# Mutational analysis of an antibody Fv against an Xre family antitoxin

The target was the Xre family antitoxin component of a toxin-antitoxin system from Eubacteriales.

Target sequence: MTDGAALRDWIKSRGFTLKYVSGCLGITPQGLWKKLDGETEFKASEIATFVATLGMSTQVRDTIFFKQNVELKSTNKIEED

Starting Fv (heavy-chain residues prefixed H:, light-chain residues L:, each chain numbered sequentially): VH: QVQLQQSDAELVKPGASVKISCKASGYTFTDFPIHWAKQKPEQGLEWIGYIDPDEGDTKYNEKFKGKATLTADKSSSTAYMQLNSLTSEDSAVYFCKRNHKGHWGQGTTLTVSS VL: DIQMTQSPASLSVSVGETVTITCRASENILDELAWYQQKQGKSPQLLVYAASRLQDGVPSRFSGSGSGTQYSLKINSLQSEDFGSYYCQHDLNLPYTFGGGTRLEIK

Computed backbone of the complex, before any changes:
């Protein structure tokens, strides 16, 4: 679940406007606002753009987009075919 | 080429106000916030605040609330910082900067002297 | 407020030496740390962002490292143009504080 407030703060502190970021993601500013408000989710490709194009650290990426769901992964071991 | 050109040095009396300008060129002004920083001689840097020139919103270091006012003019691609109720503690070099790729203005020296 | 403690405050070294400058944050800053170089009478210039990413055009003798609360800037084989002041800054949350700086001088 995305921490939209933290992401908005990161965008501004890193030195971008929401207009600029929405262009980098290939979405409208209104589309970005919906994702920040939690109405829609960020796509994997959009999250990758924050790291690759916008310079987000992987630590901030994990904190903003992937808060503490590691336990679900460890309980879902996959059986071999 | 990205450039942030700041206004000339100021010599002012205590109690006055000053407005420092930062003219941006070489990029789309509304794509990036303008940040401001203070540096006193032989001392560290202090972050003052930023203005988002697209939305017009500002954020301030609490230390500078009431001291600094940040504005921007889209039509001239210029950001401004007004400093009020000046004292000798406000004597410093003030920088504007664009955090993206680390572009800084050349600095504006403010001297507050009676 | 997150405080940034930078050390040493000054350093006197010779050309060709290797130098390490450290910056400690009072809380985890999640690698949201920049390093700046400032030469006398000039504005700061970005060297490293996101703790370890080298800004374009910065010589490879500069490198950033660290995580959590402890970060370092390393300068291998110092050149004469590397003398000046160095600052770290976090930009995780408001206010975006700077370290106190390190003055690097010729021995």
């Amino acid at each position: 679940m995305t921490d939209g407030a933290a992401l908005r703060d990161w965008i501004k502190s890193r030195g971008f406007t929401l207009k600029y970021v929405s262009g980098c993601l290939g979405i409208t500013p209104q589309g970005l606002w919906k994702k920040l408000d939690g109405e829609t989710e960020f796509k994997a490709s959009e999250i990758a753009t924050f790291v690759a194009t916008l310079g987000m650290s992987t630590q901030v990426r994990d904190t903003i987009f992937f808060k503490q769901n590691v336990e679900l992964k460890s309980t879902n071991k996959i059986e071999e075919d | 080429q990205v450039q942030l050109q700041q206004s000339d040095a100021e010599l002012v009396k205590p109690g006055a106000s000053v407005k420092i300008s930062c003219k941006a060129s070489g990029y789309t002004f509304t794509d990036f916030p303008i940040h401001w920083a203070k540096q006193k001689p032989e001392q560290g840097l202090e972050w003052i605040g930023y203005i988002d020139p697209d939305e017009g919103d500002t954020k301030y270091n609490e230390k500078f609330k009431g001291k600094a006012t940040l504005t921007a003019d889209k039509s001239s691609s210029t950001a401004y910082m007004q400093l009020n109720s000046l004292t000798s503690e406000d004597s410093a070099v003030y920088f504007c900067k664009r955090n993206h790729k680390g572009h800084w203005g050349q600095g504006t020296t403010l001297t507050v002297s009676s | 407020d997150i405080q940034m403690t930078q050390s040493p405050a000054s350093l006197s070294v010779s050309v060709g030496e290797t130098v390490t400058i450290t910056c400690r944050a009072s809380e985890n800053i999640l690698d949201e740390l920049a390093w700046y170089q400032q030469k006398q009478g000039k504005s700061p210039q970005l060297l490293v962002y996101a703790a370890s990413r080298l800004q374009d055009g910065v010589p490879s003798r500069f490198s950033g490292s660290g995580s959590g609360t402890q970060y370092s800037l390393k300068i291998n084989s110092l050149q004469s143009e590397d003398f000046g002041s160095y600052y770290c800054q976090h930009d995780l949350n408001l206010p975006y504080t700077f370290g106190g700086g390190t003055r690097l001088e010729i021995k």

All structures and binding effects were predicted computationally rather than measured.

## Trial 1: H:P33S

Relative to the starting design, H:P33S strengthened the predicted association with the target. In CDR-H1, H:Pro33 had rested against target loop residues Gly15 and Phe16. Serine gave up the Phe16 contact but formed a main-chain hydrogen bond with Gly15. Proline lacks the amide hydrogen to donate such a bond, which may explain part of the gain. This variant became the parent for further mutation.

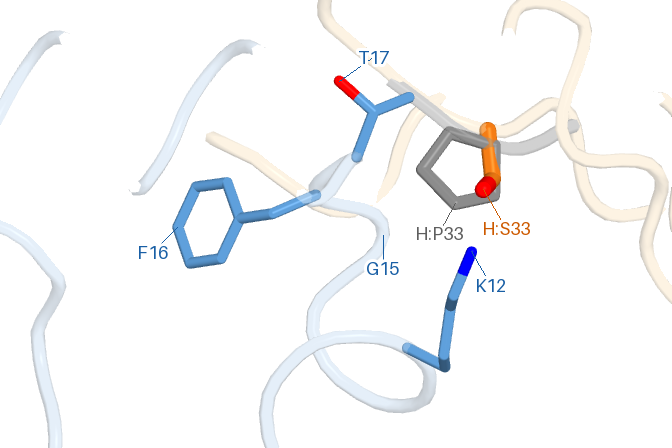
H:P33S, with the old side chain in gray, the new one in orange, and target Lys12, Gly15, Phe16 and Thr17 in blue. In every panel, a dashed line is a polar contact in that particular model; some don't hold up in repeat predictions, and the text doesn't count them.

## Trial 2: H:D54N

Applied to the parent, H:D54N was predicted to disfavor binding and was discarded. Both side chains at this CDR-H2 position lay against target Thr17 and Lys19, so the contacts did not explain the loss. Removing a negative charge near Lys19 may have weakened an electrostatic attraction.

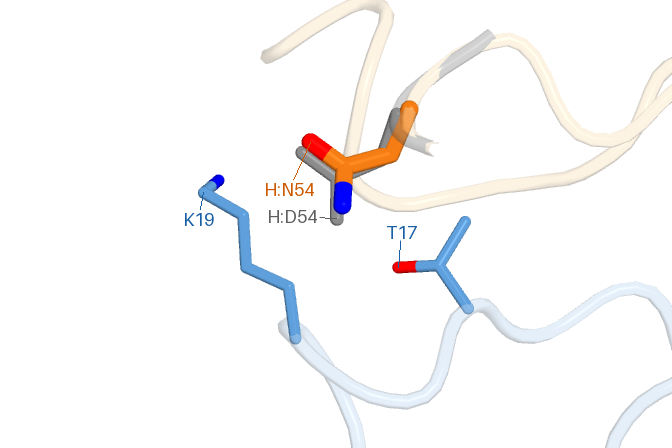
H:D54N with target Thr17 and Lys19.

## Trial 3: H:S33A

When H:S33A was modeled, the complex was destabilized, and serine was retained. Alanine preserved both the main-chain hydrogen bond and the packing with target Gly15. A free backbone amide was therefore probably not serine's only advantage; its hydroxyl may suit the polar backbone of the target loop.

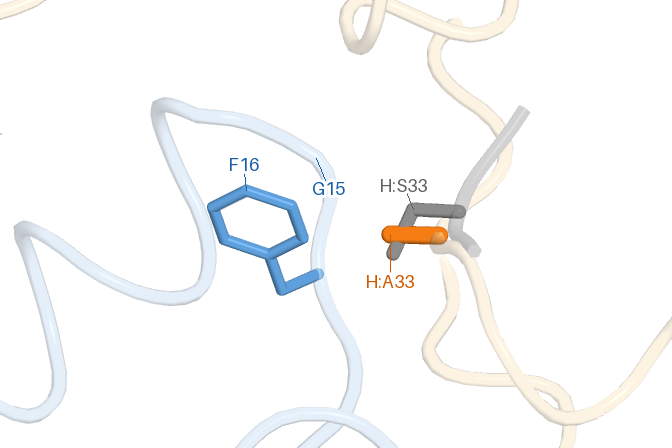
H:S33A with target Gly15 and Phe16.

## Trial 4: L:Y96L

With L:Y96L, the result was a predicted improvement in binding, and the variant became the parent. In CDR-L3, L:Tyr96 had packed against Ser13 on a target helix. Leucine only grazed that residue, while L:Leu94 came into contact with it and L:Leu30 reached target Gln59. The smaller side chain may have let the light chain settle more comfortably against the helix.

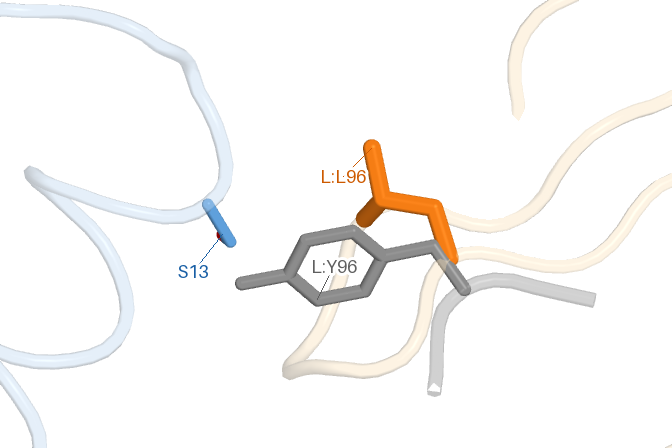
L:Y96L with target Ser13.

## Trial 5: L:L94T

Relative to the parent, L:L94T did not appreciably alter the predicted association and was not kept. In place of leucine's packing on target Ser13, this CDR-L3 residue hydrogen-bonded to Asp9 and Ser13. However, L:Asp91 lost its backbone hydrogen bond to Ser13, so the changes may have offset each other.

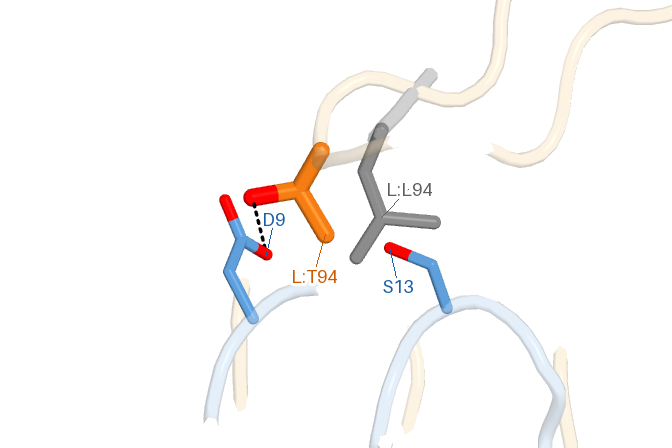
L:L94T with target Asp9 and Ser13.

## Trial 6: H:D52V

H:D52V was roughly binding-neutral in the prediction, and the parent stood. In CDR-H2, H:Asp52 had formed a salt bridge with target Lys12 and packed on Thr17, whereas valine merely brushed Thr17. H:Thr30 and H:Asp54 also lost contacts, but H:Ser33 gained a hydrogen bond to the backbone of target Gly15, possibly in compensation.

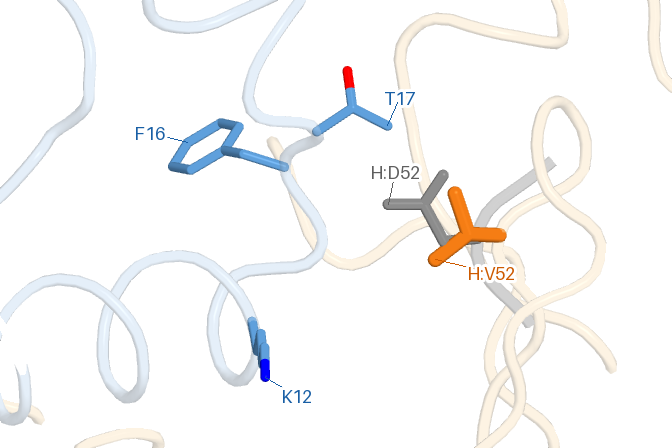
H:D52V with target Lys12, Phe16 and Thr17.

## Trial 7: H:D52G

When H:D52G was modeled, complex stability was essentially unaffected, and aspartate was again retained. Glycine made no persistent contact with the target. Together with the valine result, this suggested that the salt bridge was dispensable, perhaps because H:Glu55 and H:Asp57 also paired with target Lys12.

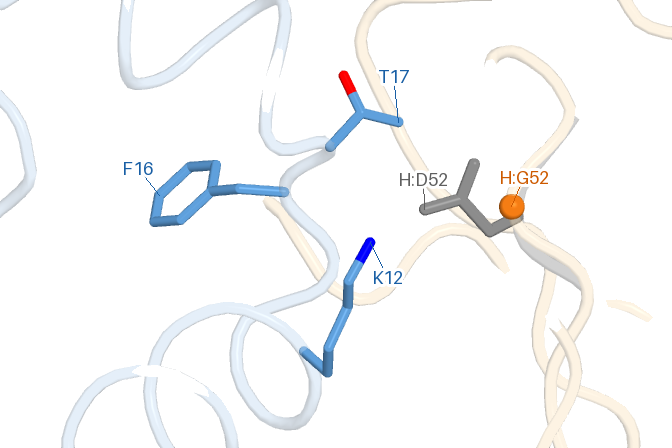
H:D52G with target Lys12, Phe16 and Thr17.

## Trial 8: L:L92E

Introducing L:L92E produced no clear change in predicted binding, and it was not adopted. The CDR-L3 leucine had only skimmed target Trp10, Ser13 and Val60, and glutamate found no stable partner. This side chain apparently contributed little.

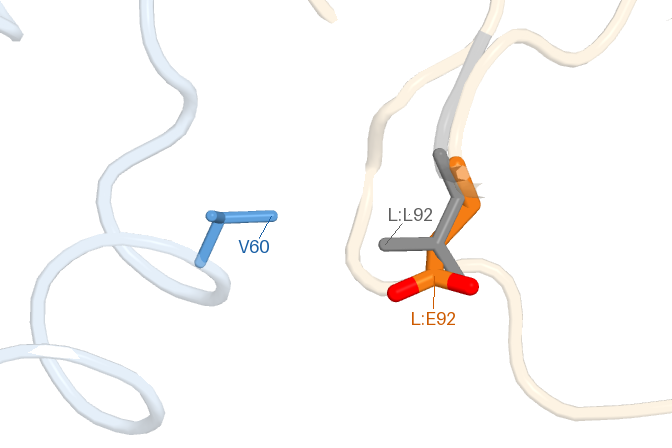
L:L92E with target Val60.

## Trial 9: H:F32S

Relative to the parent, H:F32S weakened the predicted association and was dropped. In CDR-H1, H:Phe32 had packed against the target aromatics Phe16 and Tyr20; serine made only glancing contact with Gly15 and Thr17. H:Asp31 also lost a salt bridge to target Lys19. A new main-chain hydrogen bond between H:His100 and target Arg14 apparently could not compensate.

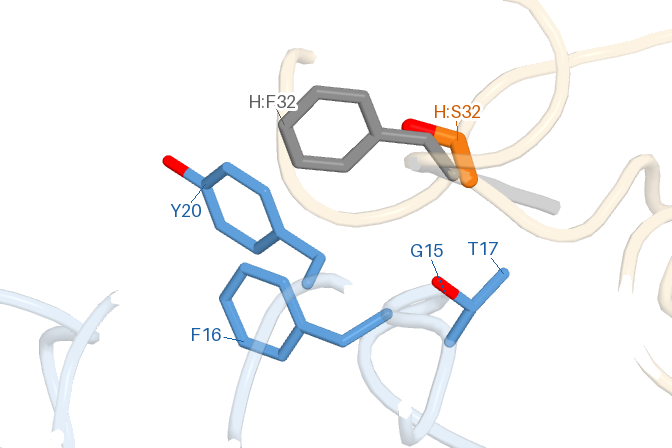
H:F32S with target Gly15, Phe16, Thr17 and Tyr20.

## Trial 10: L:A50R

Applied to the parent, L:A50R was predicted to be about neutral and was not carried forward. The CDR-L2 alanine had touched target Ser57. Arginine kept that contact, packed on Gly55 and hydrogen-bonded to its backbone. The cost of ordering and desolvating a long, charged side chain may have canceled these gains.

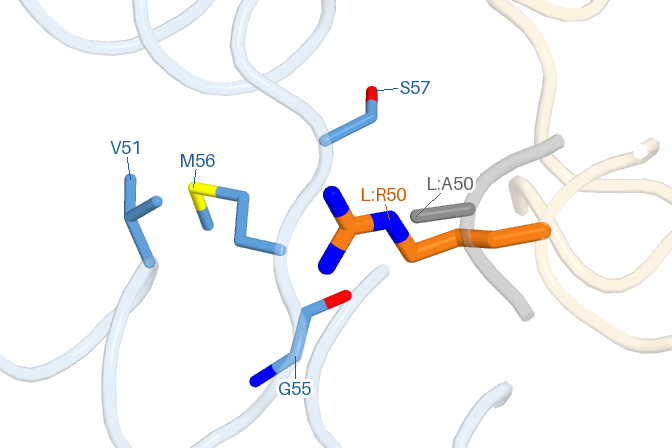
L:A50R with target Val51, Gly55, Met56 and Ser57.

## Trial 11: L:L96F

When L:L96F was modeled, the complex was destabilized, so leucine remained. Phenylalanine restored the closer packing on target Ser13 seen with tyrosine. Since both aromatics fared worse than leucine, the ring's bulk or shape was a likelier liability than the tyrosine hydroxyl.

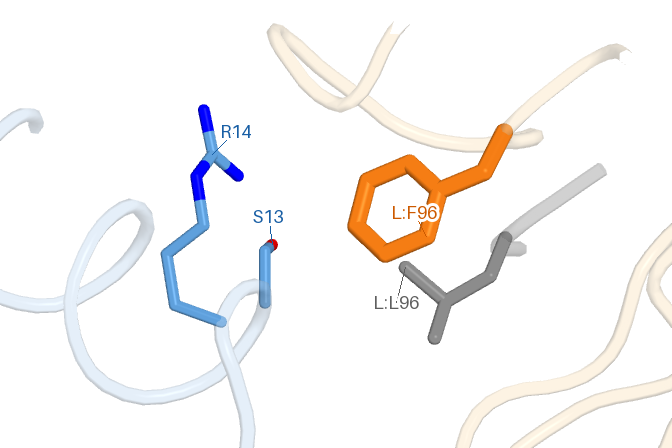
L:L96F with target Ser13 and Arg14.

## Trial 12: H:S33P/L:L30I

With H:S33P/L:L30I, the result was a large predicted loss of binding, and the pair was discarded. Proline packed on target Gly15, Phe16 and Thr17 but removed the main-chain hydrogen bond to Gly15. In CDR-L1, isoleucine kept leucine's backbone hydrogen bond to target Ser57 and its packing on Gln59 and Val60, but lost Thr63. L:Asp91 also stopped packing on target Arg14. Trial 1 suggested that proline contributed to the loss, while the effect of L:L30I was not isolated.

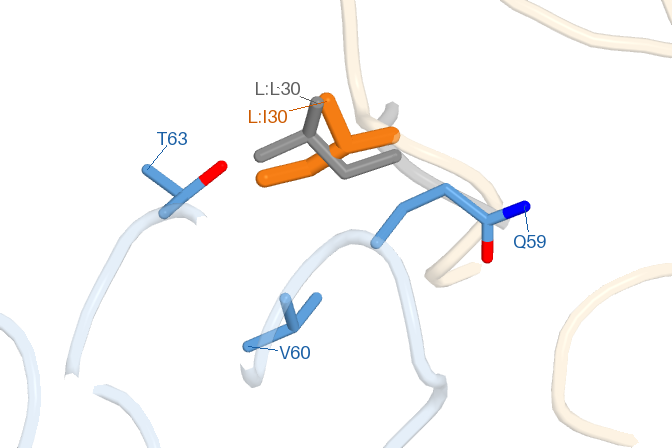
L:L30I with target Gln59, Val60 and Thr63.

## Trial 13: H:N99D

Relative to the parent, H:N99D left the predicted association about the same and was not kept. In CDR-H3, H:Asn99 had hydrogen-bonded to the backbone of target Ser13 and packed on Arg14. Aspartate, despite its complementary charge, made only marginal contact with Arg14. H:His100 instead packed on and hydrogen-bonded to that arginine, which may have balanced the loss.

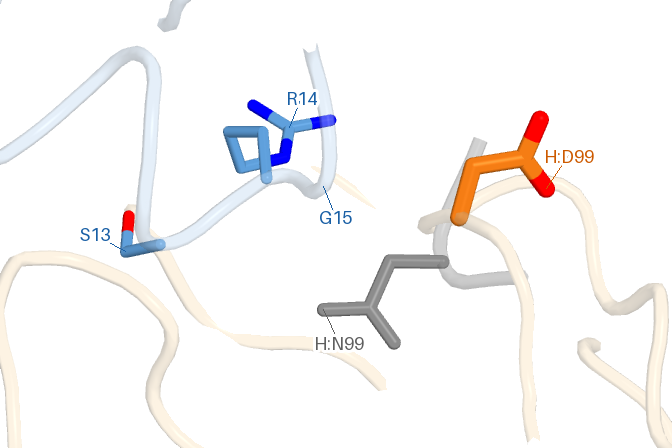
H:N99D with target Ser13, Arg14 and Gly15.

## Trial 14: H:F32N

H:F32N was predicted to disfavor binding, and phenylalanine was retained. Asparagine traded the packing on target Phe16 and Tyr20 for a hydrogen bond to the Gly15 backbone. As with serine, H:His100 gained a main-chain bond to target Arg14 and H:Asp31 lost its salt bridge to Lys19. Polar contacts appeared to be a poor substitute for the ring.

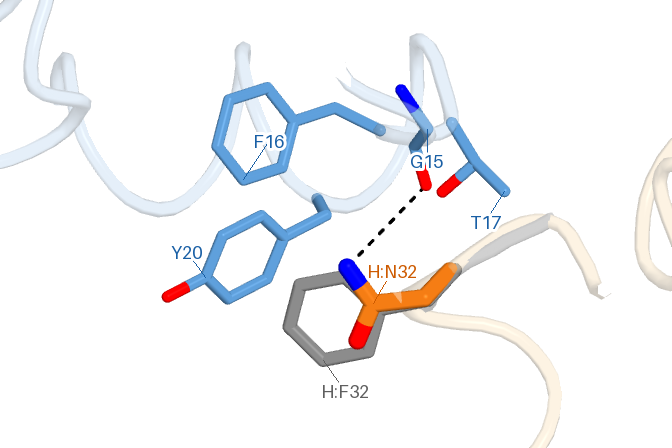
H:F32N with target Gly15, Phe16, Thr17 and Tyr20.

## Trial 15: H:T28V/L:D91E

When H:T28V/L:D91E was modeled, the complex was stabilized, and this variant became the parent. In CDR-H1, valine only grazed target Lys19, as threonine had. In CDR-L3, glutamate reproduced aspartate's backbone hydrogen bond to target Ser13 and its packing and salt bridge with Arg14. The unchanged contacts did not explain the gain. The longer acid might reach Arg14 with better geometry, but neither mutation could be credited separately.

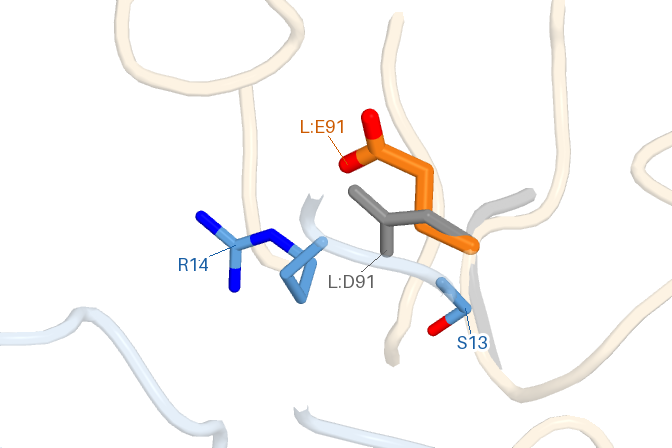
L:D91E with target Ser13 and Arg14.

## Trial 16: H:V28Y/L:L94D

Introducing H:V28Y/L:L94D gave no clear change in predicted binding, and the parent stood. Tyrosine lost valine's slight contact with target Lys19, while aspartate replaced leucine's packing on Ser13 with a hydrogen bond. H:Asn99, L:Glu91 and L:Leu92 lost their hydrogen bonds to Ser13, with H:Asn99 switching to the Arg14 backbone, and H:Glu55 gained a salt bridge to target Arg8. The contacts thus seemed to be redistributed without net benefit.

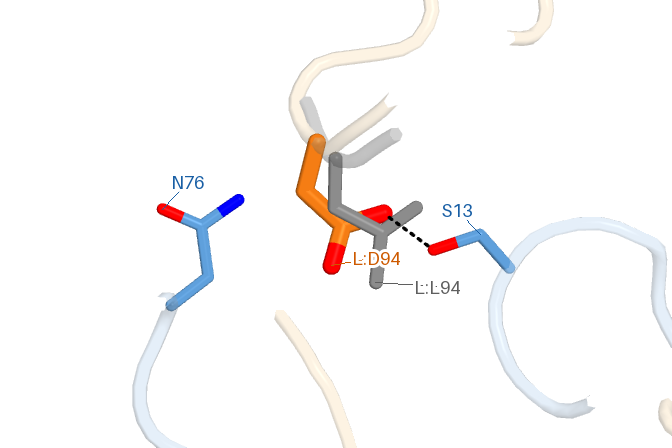
L:L94D with target Ser13 and Asn76, with the old binder laid onto the new pose.

## Trial 17: L:R53T

Relative to the parent, L:R53T did not appreciably alter the predicted association and was not adopted. The CDR-L2 arginine had hydrogen-bonded to the backbone of target Val51, whereas threonine made no lasting contact. That bond was probably of little value, although a salt bridge gained between H:Glu55 and target Arg8 may have masked its loss.

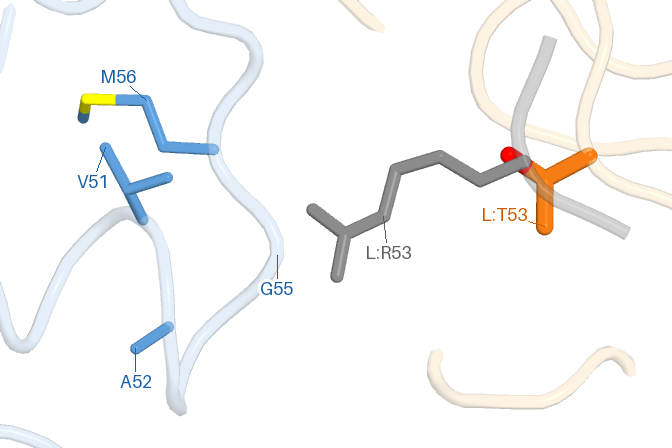
L:R53T with target Val51, Ala52, Gly55 and Met56.

## Trial 18: H:F32L

Applied to the parent, H:F32L was predicted to disfavor binding and was discarded. Leucine still packed on target Phe16 and Tyr20, so the contacts alone did not account for the loss. Taken with the serine and asparagine results, this suggested that the site needed the size or flat aromatic face of phenylalanine, beyond simple hydrophobicity.

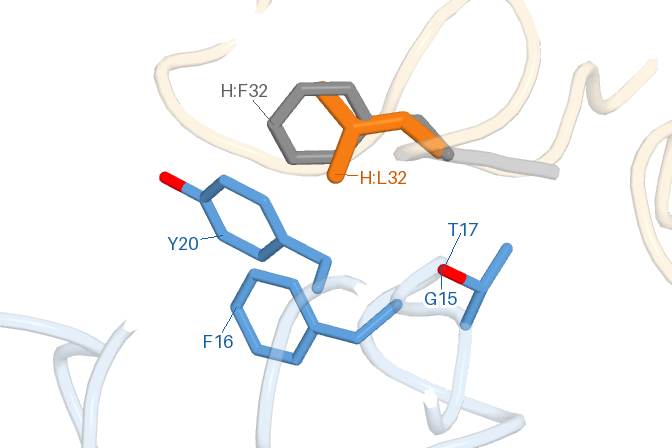
H:F32L with target Gly15, Phe16, Thr17 and Tyr20.

## Final design and requirements of the target

The best design carried H:T28V/H:P33S/L:D91E/L:Y96L. It was predicted to bind far better than the starting Fv, and its interface was modeled with confidence.

Final sequence: VH: QVQLQQSDAELVKPGASVKISCKASGYVFTDFSIHWAKQKPEQGLEWIGYIDPDEGDTKYNEKFKGKATLTADKSSSTAYMQLNSLTSEDSAVYFCKRNHKGHWGQGTTLTVSS VL: DIQMTQSPASLSVSVGETVTITCRASENILDELAWYQQKQGKSPQLLVYAASRLQDGVPSRFSGSGSGTQYSLKINSLQSEDFGSYYCQHELNLPLTFGGGTRLEIK

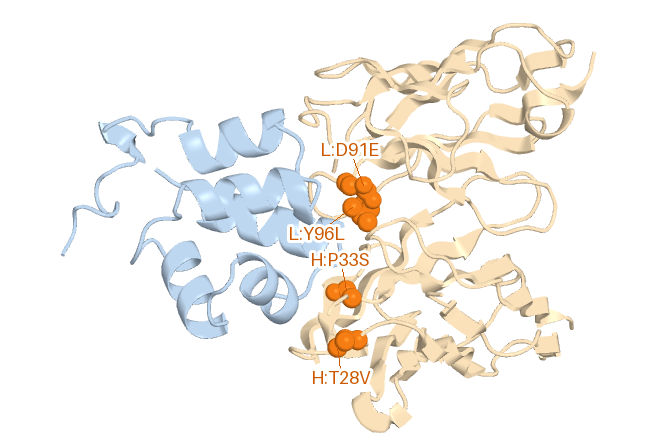
The whole final complex, with the target in pale blue, the binder in pale orange, and side chains that differ from the start as orange spheres.

The modeled interface centered on target Lys12 through Tyr20. Here the predictions favored an aromatic H:Phe32 against Phe16 and Tyr20, a small, polar H:Ser33 with its backbone bonded to Gly15, an acidic H:Asp54 near Lys19, and an aliphatic L:Leu96 beside Ser13. Glutamate at L:91, paired with target Arg14, was favored together with H:Val28, the only way it was tested.

Other contacts persisted without being tested individually. H:Thr30 and H:Asp31 engaged target Thr17 and Lys19, H:Glu55 and H:Asp57 paired with Lys12, L:Glu32 bonded to Trp10, Arg14 and Ser57, and L:Leu30 covered Gln59, Val60 and Thr63.

The predictions argued against small polar residues or leucine at H:32, proline or alanine at H:33, asparagine at H:54, and aromatic rings at L:96. They tolerated the substitutions tried at H:52, H:99, L:50, L:53, L:92 and L:94, where added hydrogen bonds brought no clear gain. Overall, they favored backbone pairing and aromatic packing along the target loop, with acidic groups nearby and limited bulk beside Ser13.